Sequence variants of a minibinder against a PadR-domain protein

The target is the transcription regulator PadR N-terminal domain-containing protein from the Bacteroidota/Chlorobiota group.

Target sequence: MYICHMYSSELIKGTLKTIVLNLLKEQGRMYGYEITQRVKELTDEKIQITEGALYPTLHSLEKQGQLKTEKEYIGKRVRKYYSLTEEGKVMADERVNEFADFINTMKFLLDLKGGINNA

Starting binder sequence: SNSPANRARREIIFGILAFNQLAYQLLRMRLRRLPDQNGPEARAVRRLMRKIRDVSADLRRIYRALQ

A model of the two together, with the target as the first chain:
């Protein structure tokens, strides 16, 4: 069996990183729930991610030095905001070309699996 | 046709279209913020947006053919 599913999994992970970086670049700082709601809004509710599904990506980007965090205290409650570091801003721009690669790869895979030739 | 194979293909295309919509919206926001609307970065962003739109149109055509 060809390994098209492996490749798809890698694209999903890379796409979420690119989404987060570019969203923060355009919107400024955001907390996790805000990110999920903005993605939902921008896709007319077609993409609905949970904070739990998002957290590993946020943690990875922070660990890699591409995001920084700020804690804001509202009374006794704490809210953790994410924003881009300077390295994160550069990475966001570089990853825009990955959208082009993603689109080409998806079109290529559909053609290989006999996309239009439905007899 | 509602075969299992065609349903799986439709679901894959739907997912790609949703991601394409998100990518398009992010590029549109970037384009609006660029200081030089006629510069090389703006032209590159518009080129990518057009590509996304054209591929998405092809994918919608395929999606409809699978119904």
């Amino acid at each position: 069996m060809y390994i098209c599913h492996m490749y798809s999994s890698e694209l999903i992970k890379g796409t979420l990183k690119t989404i987060v970086l570019n969203l923060l670049k355009e919107q400024g700082r955001m907390y996790g729930y805000e990110i999920t709601q903005r993605v939902k809004e921008l896709t007319d509710e077609k993409i609905q991610i949970t904070e739990g599904a998002l957290y590993p990506t946020l943690h990875s980007l922070e660990k890699q030095g591409q995001l920084k965090t700020e804690k804001e205290y509202i009374g006794k409650r704490v809210r953790k905001y994410y924003s881009l570091t300077e390295e994160g801003k550069v990475m966001a721009d570089e990853r825009v070309n990955e959208f082009a690669d993603f689109i080409n790869t998806m079109k290529f895979l559909l053609d290989l699996k006999g996309g239009i030739n439905n007899a | 046709s509602n075969s299992p194979a065609n349903r799986a293909r439709r679901e894959i295309i739907f997912g790609i279209l949703a991601f394409n919509q998100l990518a398009y919206q992010l590029l549109r926001m970037r384009l609006r913020r660029l200081p030089d609307q006629n510069g090389p970065e703006a032209r590159a962003v518009r080129r990518l947006m057009r590509k996304i739109r054209d591929v998405s149109a092809d994918l919608r055509r395929i999606y409809r053919a699978l119904q």

None of these binders has been made or assayed; all structures and binding effects are predictions.

Trial 1. It would seem that L59→E leaves predicted affinity lower than that of the parent sequence, the best binder so far. Binder L59 only grazes target L110, yet with glutamate no reliable binding mode emerges. A charge is probably unwelcome beside this nonpolar residue, and the change is dropped.

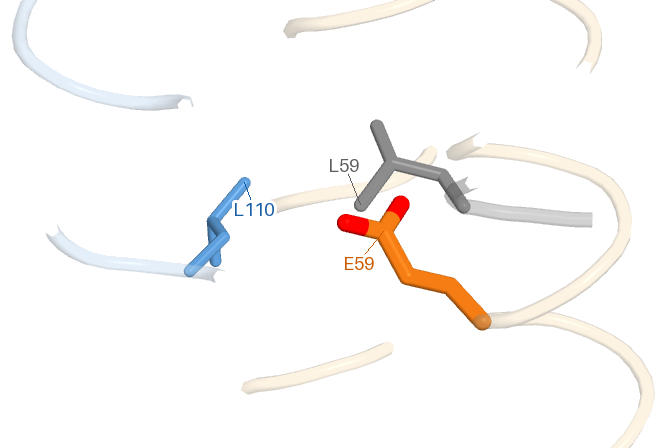
L59→E beside target L110, with the old side chain gray, the new one orange and the target blue. In every panel, a dashed line is a polar contact in that particular model; only those that persist from model to model count as bonds in the text.

Trial 2. The predicted effect of Q25→R is to improve binding. Glutamine rests against target L42; arginine keeps that contact, hydrogen-bonds to the L42 backbone and forms a salt bridge with target D44. Its reach and positive charge likely outweigh losses elsewhere, including the hydrogen bond from binder Q21 to target K46. This variant becomes the parent sequence.

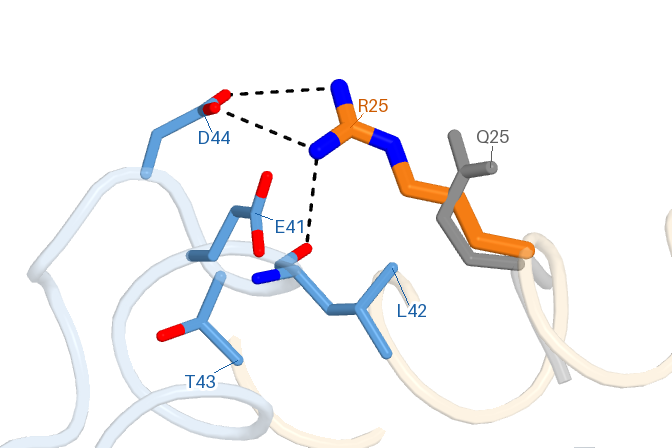
Q25→R with target E41, L42, T43 and D44.

Trial 3. In the F19→E variant, modelled recognition of the target is poorer. Phenylalanine lies against target T15, I19 and I47, whereas glutamate meets I12, T15 and F99 and hydrogen-bonds to T15. That bond probably cannot repay the cost of placing a carboxylate among hydrophobic side chains.

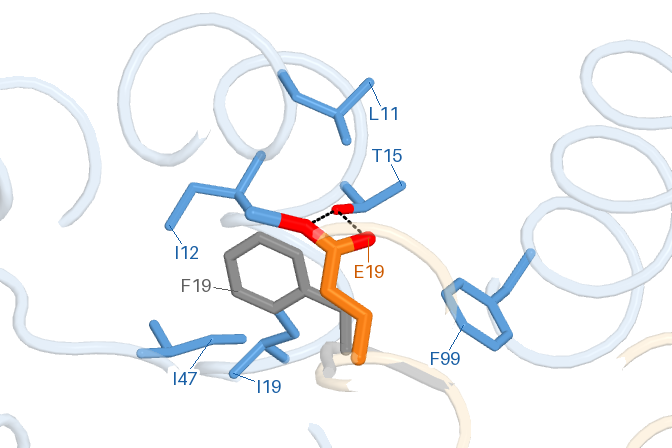
F19→E with target I12, T15, I19, I47 and F99.

Trial 4. For L26→D/R30→M, the prediction is much weaker binding. In the parent sequence, L26 contacts target N22, L23, E26 and L42, while R30 engages target E26 and forms a salt bridge with D93. The variant cannot be placed reliably, and this trial does not separate the two changes.

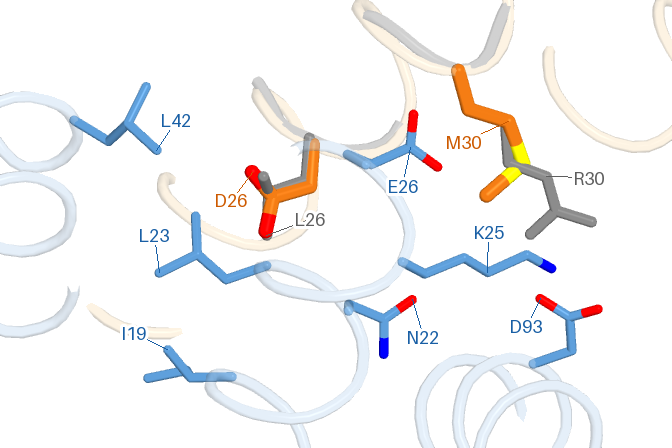
L26→D/R30→M laid onto the parent pose, near target N22, L23, E26, L42 and D93.

Trial 5. It would seem that F19→E/V55→F leaves computed affinity far lower. Binder V55 normally touches target I103, N104 and K107, but this variant has no dependable pose. The decline exceeds that of F19→E alone, suggesting that a bulky ring at position 55 adds harm in this background.

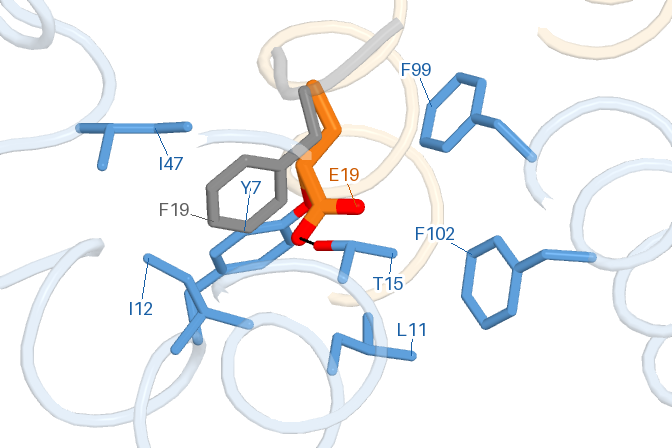
F19→E with target Y7, I12, T15, F99 and F102.

Trial 6. Relative to the parent sequence, I13→F/F19→V is expected to reduce binding sharply. Binder I13 only brushes target L110, while F19 sits against target T15, I19 and I47. Valine may be too small to replace the ring, but the variant's placement is uncertain and either change could be responsible.

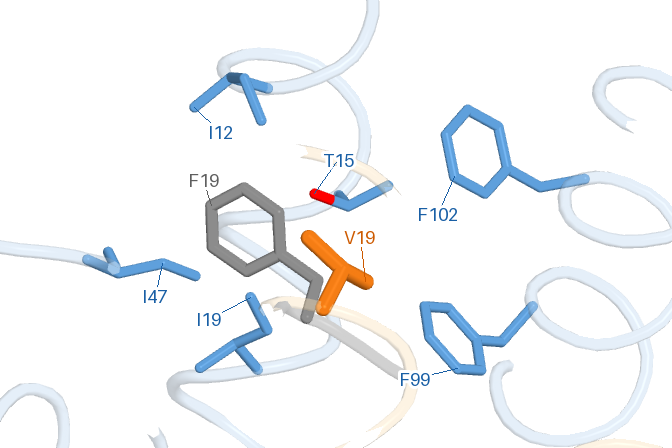
F19→V with target T15, I19, I47 and F99.

Trial 7. With L26→E, predicted recognition is far poorer, and no convincing complex results. Glutamate would put a negative charge where leucine meets target L23 and L42, close to the target's acidic E26. Lost hydrophobic contact and charge repulsion are plausible causes, and both also fit the aspartate in trial 4.

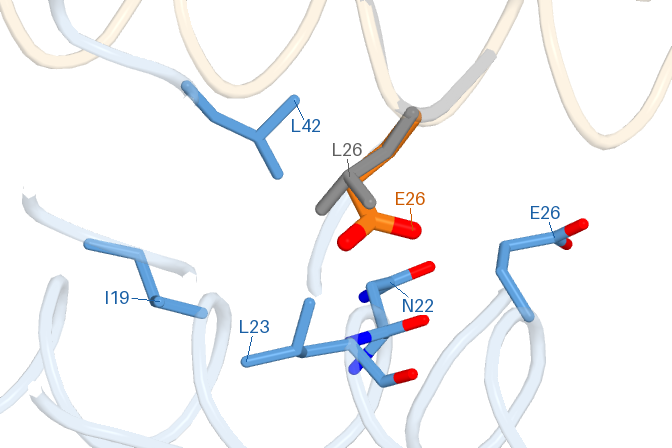
L26→E laid onto the parent pose, near target N22, L23, E26 and L42.

Trial 8. The prediction for L22→D/V55→A is that it binds much worse. Binder L22 nestles against target I19, L42 and T43, and binder V55 against target I103, N104 and K107. Both changes remove nonpolar surface, which may explain why no trustworthy pose remains, although their shares are unknown.

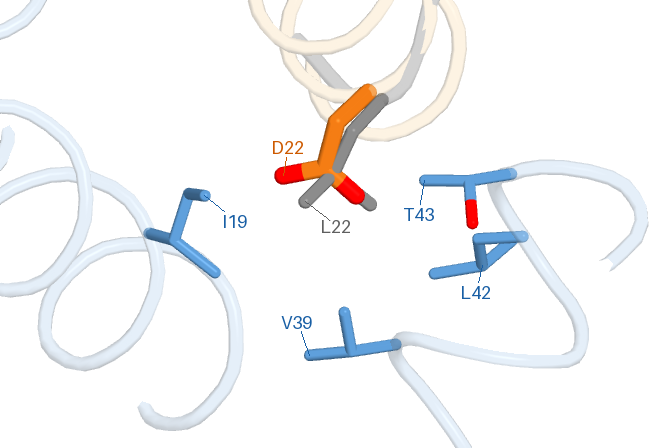
L22→D laid onto the parent pose, near target I19, V39, L42 and T43.

Trial 9. L66→R appears to leave modelled affinity lower. Near the end of the binder's second helix, leucine contacts target I116, whereas arginine scarcely reaches target K113, a like charge. Binder L26 also loses target L42, and binder R30 loses target E26, so the cost may be partly indirect.

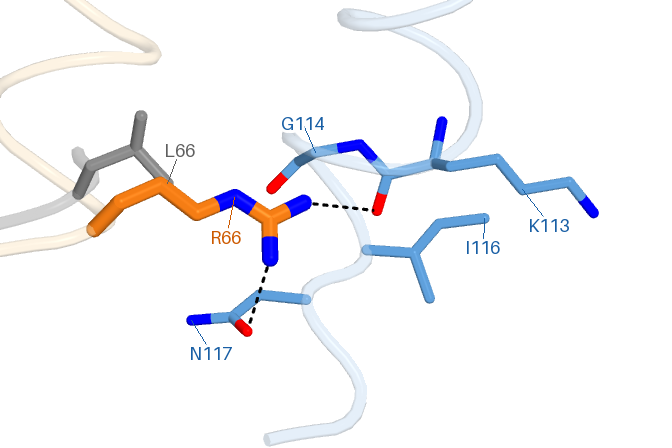
L66→R with target K113, G114, I116 and N117.

Trial 10. The computed effect of R30→S is to reduce binding greatly. Although close to the positive target K25, arginine makes a salt bridge with target D93 and both packing and a backbone hydrogen bond with E26. Serine is presumably too short to substitute and lacks the charge; the variant's position is unresolved.

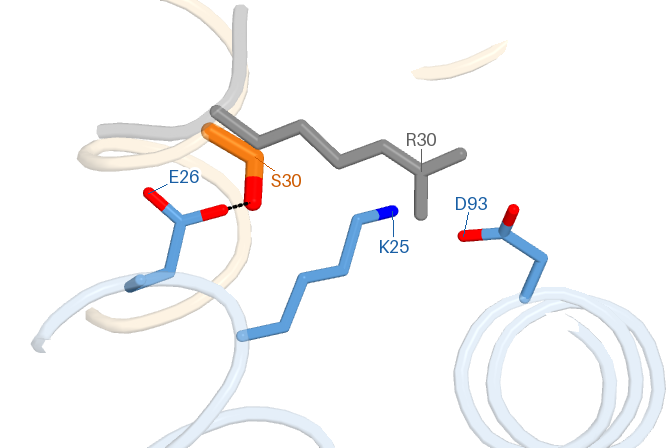
R30→S with target K25, E26 and D93.

Trial 11. In the A23→M variant, predicted recognition is far better. Alanine, on the binder's first helix, makes no consistent contact, whereas methionine reaches target N22, V96 and F99. The long, flexible side chain probably fills a largely hydrophobic gap. A23→M joins Q25→R in the parent sequence.

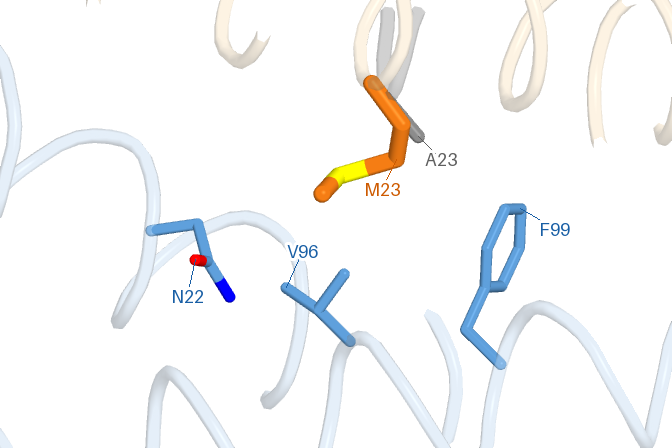
A23→M with target N22, V96 and F99.

Trial 12. For A18→L/L66→W, the prediction is much weaker binding. Leucine contacts target K46 and I47 as alanine does, and tryptophan gains target G114. However, binder F14 loses target K46, and binder Q21 loses target T43. Crowding at position 18 is possible, but neither change is isolated.

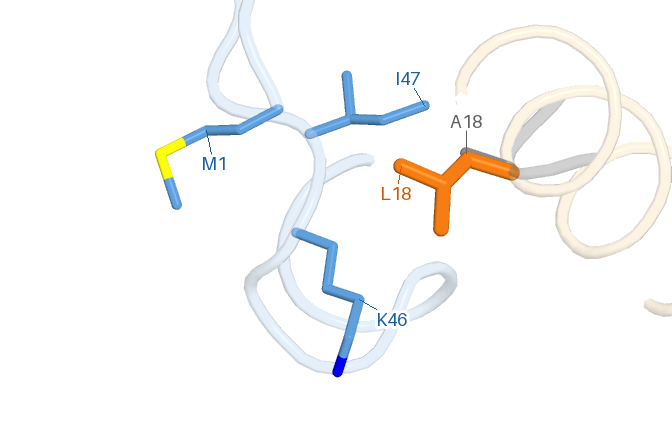
A18→L with target M1, K46 and I47.

Trial 13. It would seem that V55→L/I62→H leaves predicted affinity higher. Position 55 keeps target I103 and trades N104 and K107 for M106, while position 62 moves from target D111 to L110. Binder K51 gains a hydrogen bond to target N104, although binder R9 and I12 lose target L110. The second helix may sit better, with neither change creditable alone. Both enter the parent sequence.

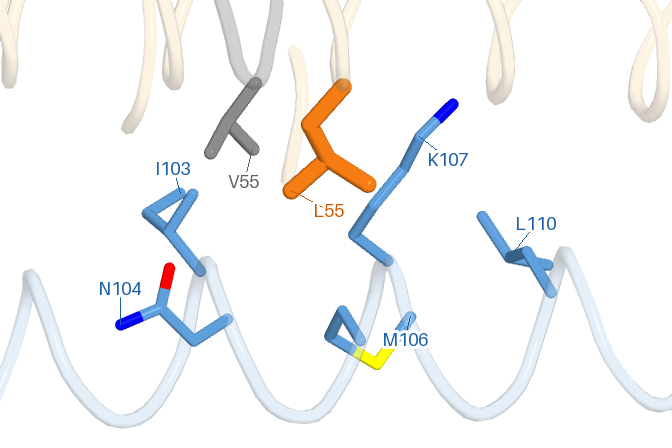
V55→L with target I103, N104, M106 and K107.

Trial 14. Relative to the parent sequence, N20→L is expected to reduce binding. Asparagine only skims target F99 and I103. Leucine settles against F99, but the binder shifts and its Q21 loses target T43 and the hydrogen bond to the L42 backbone. The local gain apparently costs a better fit elsewhere.

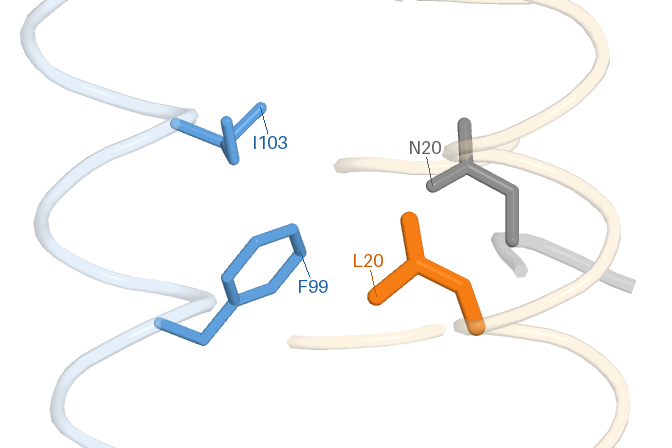
N20→L with target F99 and I103.

Trial 15. With R30→N, modelled recognition is far poorer. Asparagine makes only glancing contact with target E26, and the salt bridge to target D93 disappears. As with serine, polarity alone seems no substitute for the length and charge of arginine.

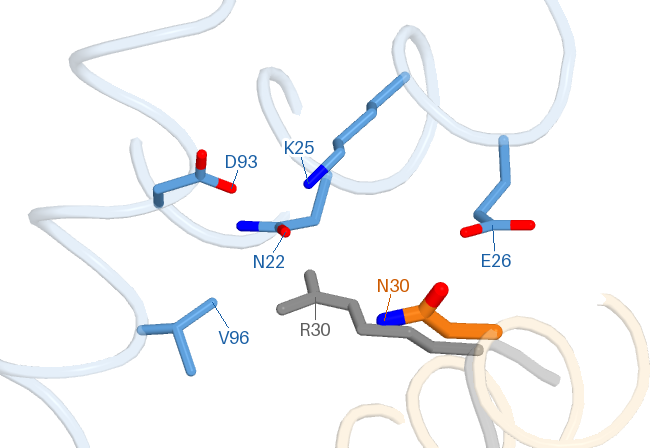
R30→N with target K25, E26 and D93.

Trial 16. The prediction for Q21→M/L27→P is that it binds much worse. Methionine stays near target T43, D44 and K46 but lacks glutamine's hydrogen bonds. Position 27 has little target contact before or after, though proline can distort a helix. The pose shifts and binder R30 loses its salt bridge; either change could contribute.

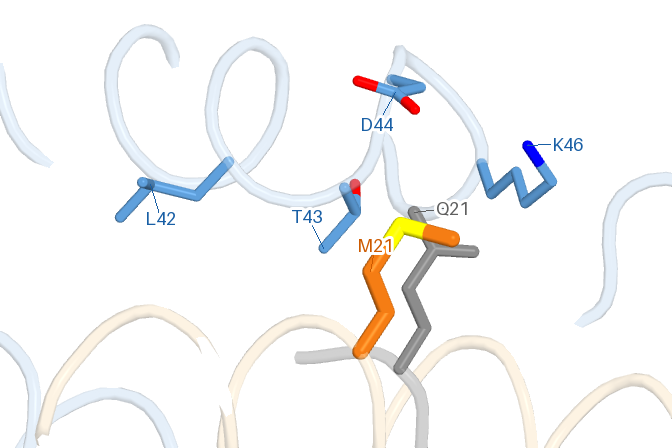
Q21→M with target L42, T43, D44 and K46.

Trial 17. F14→D/R30→L appears to leave computed affinity far lower, with no well-defined complex. The pair removes a ring resting on target I3 and K46 and the charge paired with target D93. The result agrees with the other replacements of binder R30, so the cost of F14→D itself is unknown.

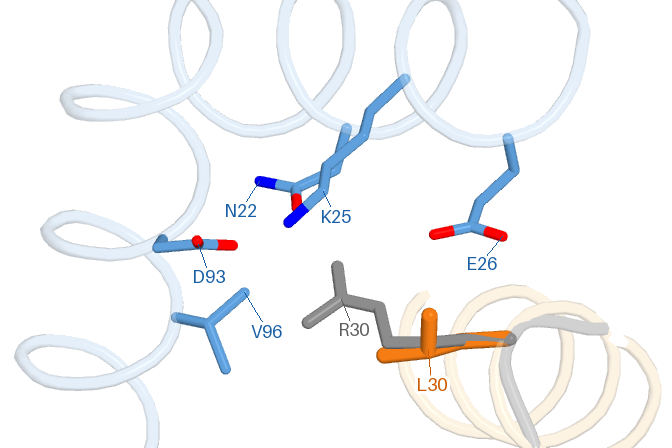
R30→L laid onto the parent pose, near target K25, E26 and D93.

Trial 18. The predicted effect of L22→I/L59→M is to reduce binding greatly. Isoleucine retains target I19, L42 and T43, while position 59 moves from target L110 to K107. Binder A18 and Q21 lose interactions with target K46, but other contacts form. These differences do not readily explain so large a decline.

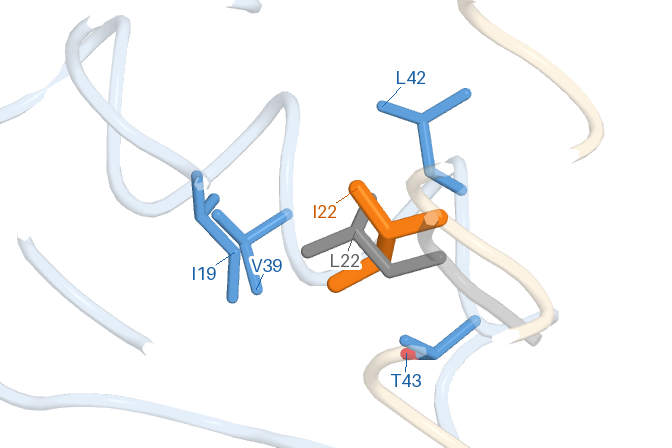
L22→I with target I19, V39, L42 and T43.

The best design overall carries Q25→R/A23→M/V55→L/I62→H. It has a confidently modelled interface and is predicted to bind far better than the starting binder.

Final binder sequence: SNSPANRARREIIFGILAFNQLMYRLLRMRLRRLPDQNGPEARAVRRLMRKIRDLSADLRRHYRALQ

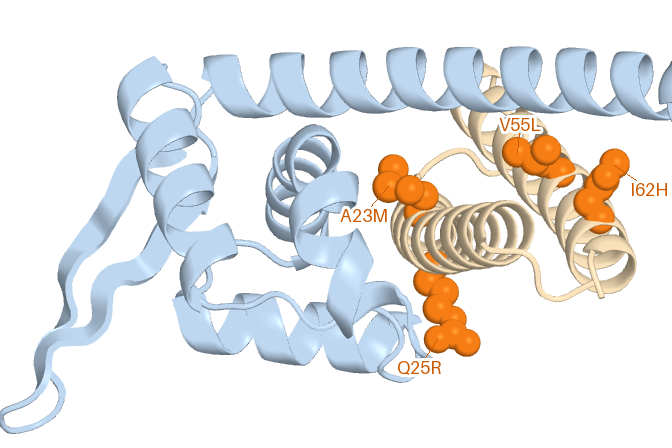
The final complex, with the target pale blue, the binder pale orange and side chains that differ from the start as orange spheres.

The predictions favor a first helix with hydrophobic F19, L22, M23 and L26 facing target I19, L23, L42 and F99, and with methionine much preferred to alanine at position 23. Polar residues border this surface: binder Q21 and R25 engage the target's L42 backbone and D44, and binder R30 reaches target E26 and D93. On the second helix, L55 and H62 are favored as a pair against target I103, M106 and L110, with leucine retained at 59 and 66.

The predictions disfavor acidic side chains at binder positions 19, 26 and 59, arginine at 66, leucine at 20 and every tested replacement of R30. Changes at 13, 14, 18, 21, 22 and 27 appear only in unfavorable pairs, so the case for conserving each of those residues is less direct.